Biochemist: Which surface does this minibinder cover on the Rubrobacter [ribosomal protein bS18]-alanine N-acetyltransferase?

The target is: MGEGGAPVLRPMQRSDLDAVMEIERVSFETPWSRWSYAAELKSPFSTYLVLELEGRLAGYIGAKRIADELHIMTVAVRPDCRRQGWARRLLRAVLEANPGVVRVHLEVRRGNYPARRLYESLGFEPVGVRPRYYEGREDAILMSLNL

The starting binder is: RKFQFTLEELLEAFEANDEEYEERLEEIEERLEEVEEEEDDADDDGGGRGGESSAEELEEELAQVKRDQKRVRRTWKPLFKTLRRAMKRARKAQ

Predicted complex (target, then binder):
């Protein structure tokens, strides 16, 4: 990465949604709708951030804060940018944007071992299972991080 | 940015958020009915019509938004659990 290639983390805007939807469709079997992204961007409880590399969207994270608890709604990195630590960077950025949170929650596919290992390395612990949560056939592991 | 809200503000926010999803679902359902009427009015001769706003696309969006609403509703469950615990402690203190 050259001198001008520093990563940029910034709030997601509606103008990002075409690029977000491109990554969403290749990252998740049941993607969020564009309408739902737009609706959640307006909410004062939401924090949605994008990561840009060289002016191109490389990933994003969305979270909803209710009281002192934060729920990670989505996190994705463009396939050609994966395994370079960007998901970890996005998770840290959303926590920095929400000072005073004492607990973080997320769901992850039982079989997504890379993501589960990443979350465990950040201190998340499994706290439950939601049977057949993904497409009616794959369990979700519920994970929480106490801060 | 505001990070602290009263219980009443949180409950109102939940209701407003959920109503926004309900209104969108109603809009999609209404549009679906309109499209299906338009397709029926084409004399059922099988002369296909432009399908980008087809009933199938609207049905897919309806399913997407319903799933999204359920997921958003779930993010509020920790709040309700916290409230139940607080109410139990208040009753014990009497």

Structural biologist: Its two helices cover the target's aromatic W32, W35 and F45 and the strands bearing I66, H71 and M73. The structures are computed, so every effect on binding is a prediction, not a measurement.

Biochemist: What do the binder mutations D68Q and T75S do?

Structural biologist: Predicted binding is far weaker. Binder D68 originally hydrogen-bonds to target S33 and S36, while T75 rests against the target's H71 and M73. The mutant cannot be placed reliably, so disruption of that network is only an inference.

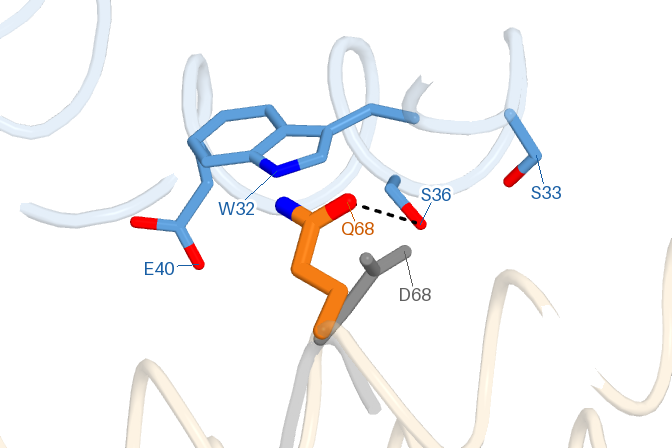
D68Q beside target W32, S33 and S36, with the old side chain gray, the new one orange and target residues blue. In every panel, a dashed line is a polar contact in that particular model; some don't hold up in repeat predictions, and the text doesn't count them.

Biochemist: And E61L with D68R?

Structural biologist: That design ranks far lower and sits differently. Leucine finds no lasting partner, and arginine only grazes the target's own D68. A long cation probably cannot replace a short carboxylate accepting hydrogen bonds from serines.

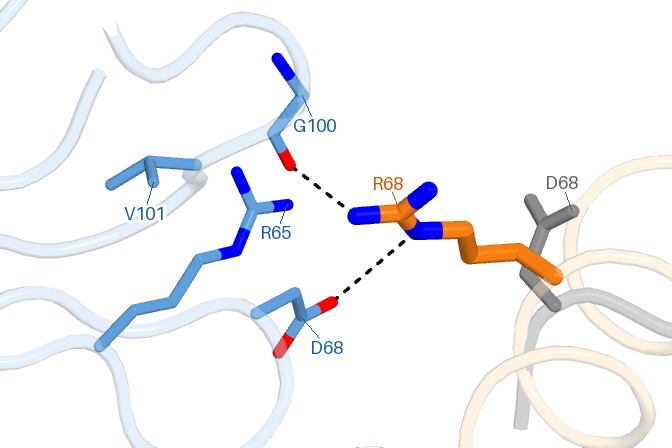
D68R near target R65 and D68, with the old binder overlaid on the new pose.

Biochemist: What about E20M and T75M?

Structural biologist: The pair is computed to be unfavorable. Binder position 20 trades contact with target W35 and a salt bridge to K42 for packing against A39, while binder M75 keeps threonine's partners. Binder R1 also loses its hydrogen bonds, so the cause is unclear.

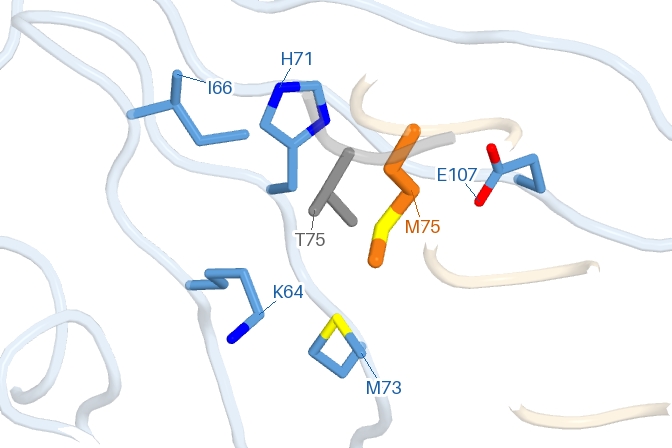
T75M beside target H71 and M73.

Biochemist: Suppose T75M comes with W76Y?

Structural biologist: It is predicted to bind more weakly. The binder shifts, and tyrosine meets target K64 where tryptophan covers F45 and I66. Reduced hydrophobic cover may contribute.

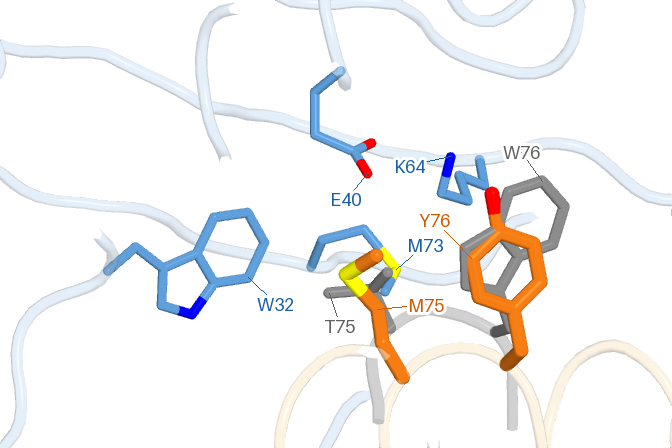
T75M and W76Y near target W32, K64 and M73, with the old binder overlaid on the new pose.

Biochemist: How do R71E and T75I fare?

Structural biologist: They rank far lower, with no trustworthy placement. Binder R71 originally lies against target W32 and hydrogen-bonds to the M73 backbone. Reversing its charge is a plausible cause, though not isolated.

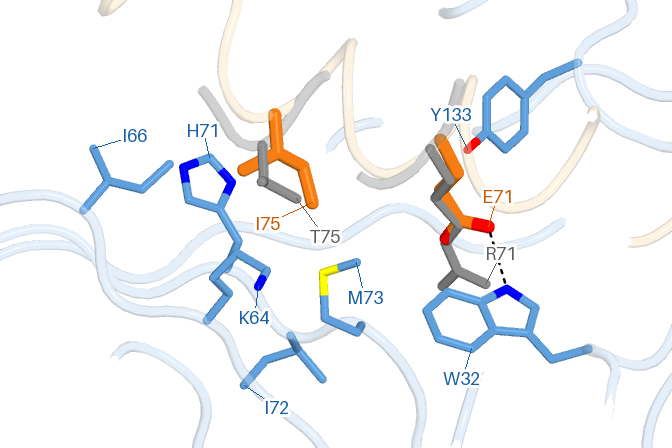
R71E and T75I among target W32, H71 and M73.

Biochemist: And T75S with W76Y?

Structural biologist: Predicted binding is about unchanged. Serine only brushes target M73, and tyrosine keeps F45 but loses I66. New contacts from binder F3 and L10 may compensate. The starting design remains the running best.

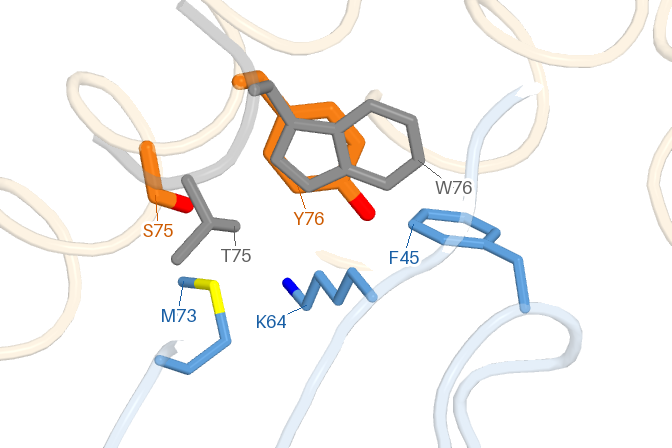
T75S and W76Y near target F45 and M73, with the old binder overlaid on the new pose.

Biochemist: What happens with Y21K and R74Q?

Structural biologist: They are computed to be strongly unfavorable, and the pose is uncertain. They remove a ring that touches target W35 and hydrogen-bonds to E40, plus an arginine lying against target R130 and Y133. Either loss could matter.

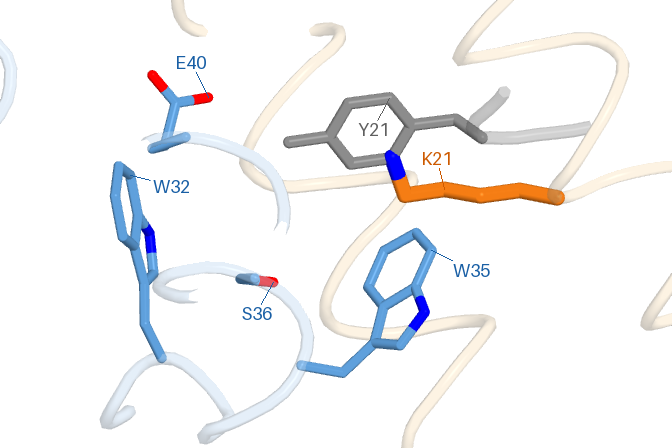
Y21K beside target W35, S36 and E40.

Biochemist: What about T75I and P78L?

Structural biologist: Predicted binding is stronger, making this the running best. Isoleucine adds target W32 to threonine's contacts, and leucine reaches target H105. Both add nonpolar surface, and replacing proline may steady the helix, but their contributions cannot be separated.

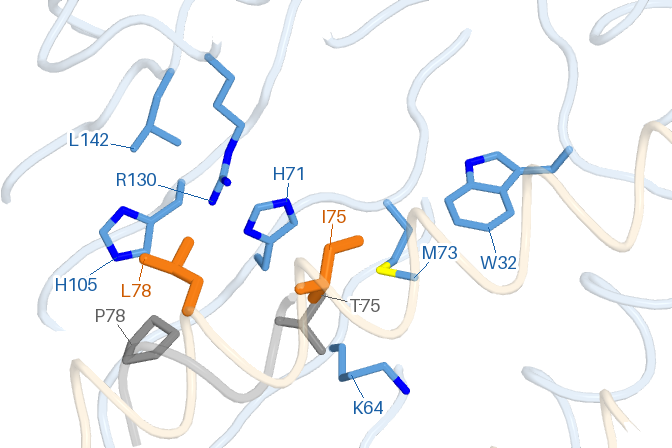
T75I and P78L among target W32, H71, M73 and H105.

Biochemist: On that background, R74H and T82S?

Structural biologist: The design ranks higher, and both carry forward. Histidine hydrogen-bonds to target E107 and R130, where arginine only leans on Y133. Serine adds hydrogen bonds to target E69 and H71. Compact polar groups seem to suit this charged surface.

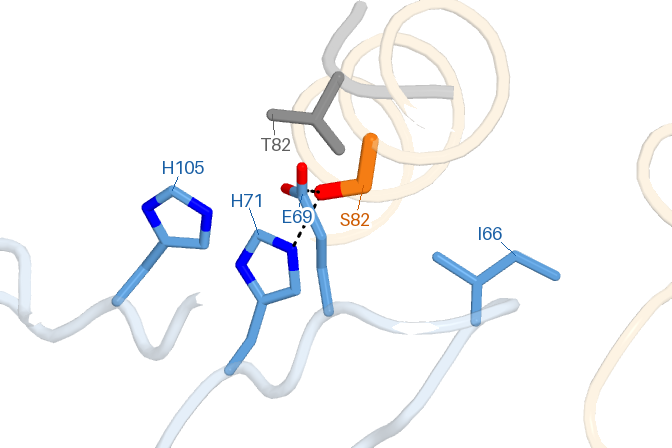
T82S beside target E69 and H71.

Biochemist: How about R1K, Y21F, H74F and R85K?

Structural biologist: Predicted binding is weaker, and the binder shifts. Binder K1 gains a hydrogen bond to the target's S46 backbone, but the phenylalanines lose those to target S36, E107 and R130. Binder K85 gives up arginine's salt bridge to target E69. The polar losses probably outweigh the gains.

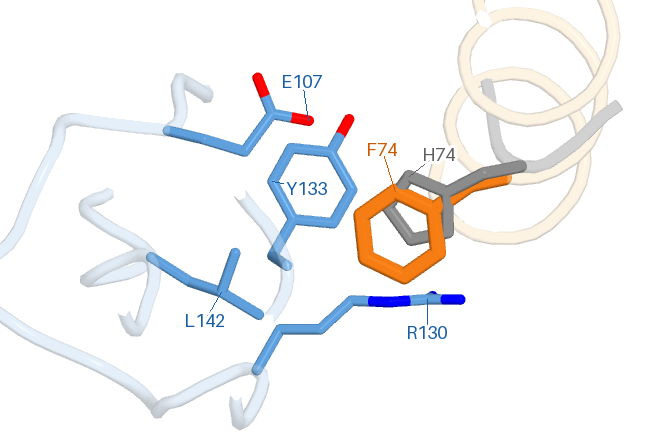
H74F among target E107, R130 and L142.

Biochemist: And H74F with R1Y, R24V and Q64I?

Structural biologist: That ranks far lower. Histidine's hydrogen bonds vanish again, as does glutamine's to the target P31 backbone. Valine still touches target W35, while tyrosine has no stable partner. No single mutation can take the blame.

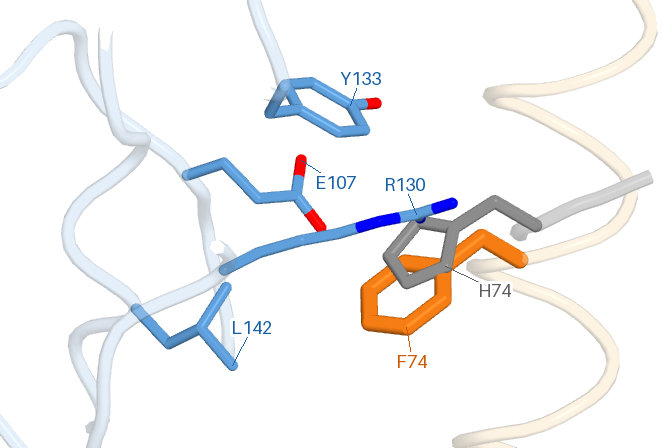
H74F near target R130 and Y133.

Biochemist: What do F3Y and S82Q do?

Structural biologist: They rank about level with the running best and are not kept. Tyrosine retains target R65, but the backbone bond to A67 goes. Glutamine exchanges serine's hydrogen bonds for contact with target H105. Extra packing by binder I75 and W76 may offset this.

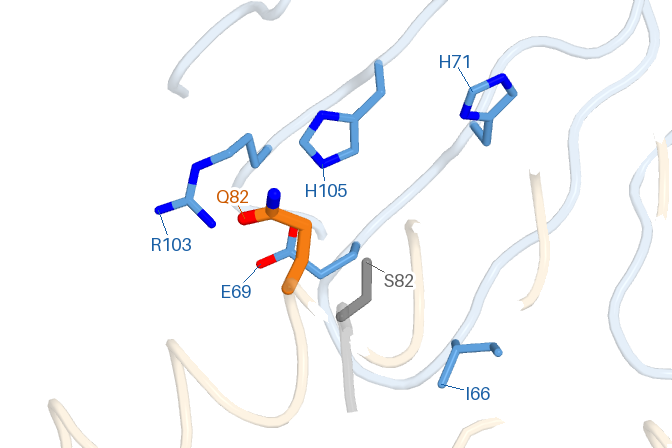
S82Q beside target E69, H71 and H105.

Biochemist: What about E20L, R24E, R71K and R89S?

Structural biologist: The design is predicted to bind far more weakly. Binder E24 gains a hydrogen bond to target W35, but salt bridges to target K42, D68 and E69 disappear, and lysine lacks arginine's bond to the target T30 backbone. These losses plausibly add up.

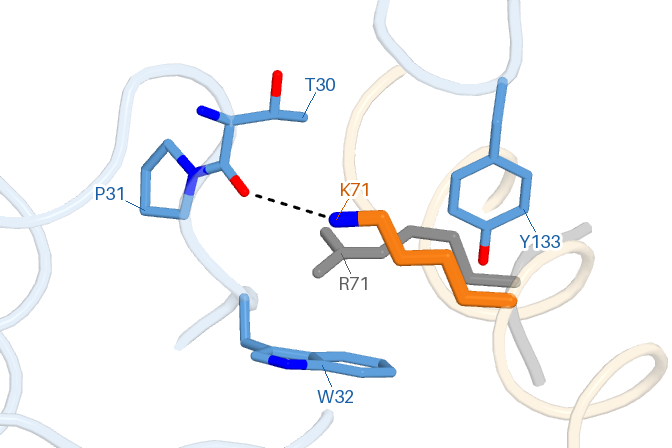
R71K beside target T30 and W32.

Biochemist: And F5I with H74R?

Structural biologist: The pair is computed to be roughly neutral, so neither is kept. Isoleucine holds target F45 but loses I66, and arginine forfeits histidine's hydrogen bonds. The contacts don't explain this tolerance, which cautions against crediting histidine alone for the earlier gain.

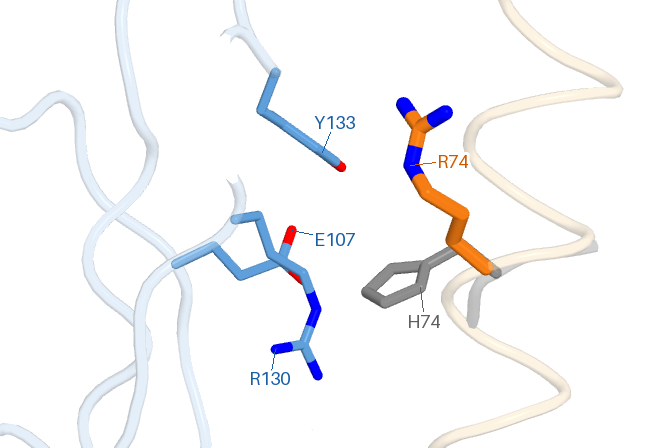
H74R near target E107, R130 and Y133.

Biochemist: How do E23D, S53T, V72M and L79M fare?

Structural biologist: This design is predicted to bind more tightly and becomes the running best. Where valine touches only target W32, binder M72 also reaches target E40, K64 and M73. Binder M79 swaps target H71 for F45, keeping K64 and I66. The other two mutations make no lasting contact, so the flexible methionines probably help by filling space.

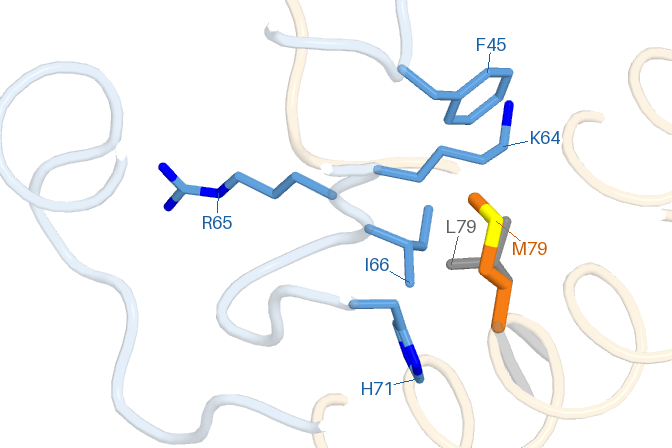
L79M among target F45, K64, I66 and H71.

Biochemist: And F3L, R49P, L78A and M87I?

Structural biologist: Predicted binding is much the same. Binder L3 loses phenylalanine's packing and the backbone bond to target A67, apparently at little net cost. Binder position 78 only skims the target either way, and 49 and 87 have no steady partners.

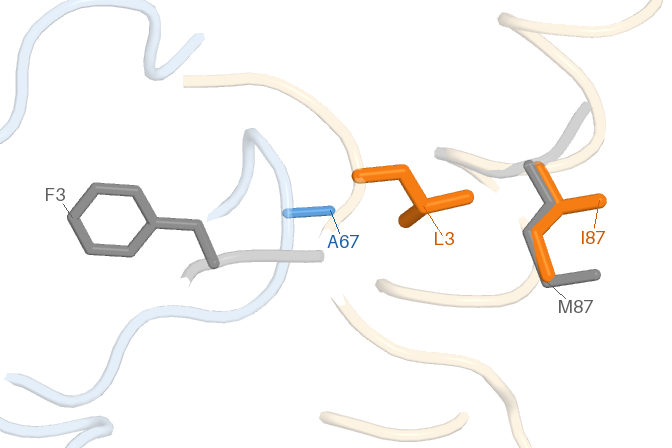
F3L and M87I with target A67, the old binder overlaid on the new pose.

Biochemist: Which design is best overall?

Structural biologist: The one carrying E23D, S53T, V72M, R74H, T75I, P78L, L79M and T82S, which ranks far higher than the start.

Its sequence is: RKFQFTLEELLEAFEANDEEYEDRLEEIEERLEEVEEEEDDADDDGGGRGGETSAEELEEELAQVKRDQKRMRHIWKLMFKSLRRAMKRARKAQ

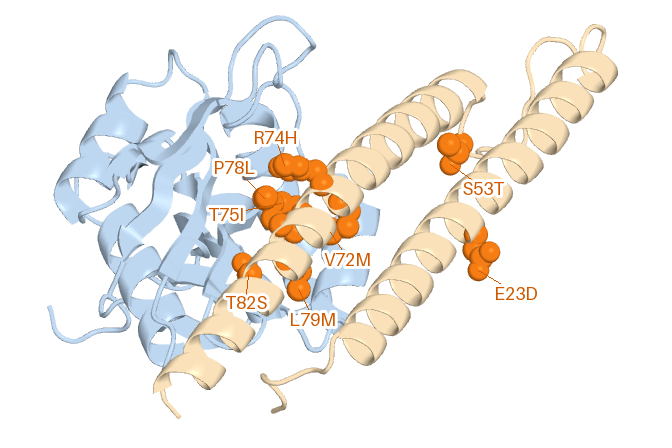
The final complex, with the target pale blue, the binder pale orange and side chains differing from the start as orange spheres.

Biochemist: So what does this target want from a binder?

Structural biologist: The predictions favor a hydrophobic center, with binder M72, I75, W76 and M79 covering target W32, F45, I66 and M73. Around it, they favor specific polar partners: binder D68 and Y21 for the target's serines, binder R71 for its backbone, and binder R85 and R89 for its acidic E69. Compact hydrogen-bonding groups fit binder positions 74 and 82, though longer polar residues can be tolerated.

Because mutations come in groups, individual roles remain inferences. Still, the predictions argue against lengthening binder D68, replacing Y21 or R71, putting phenylalanine at 74, or stripping several salt bridges at once.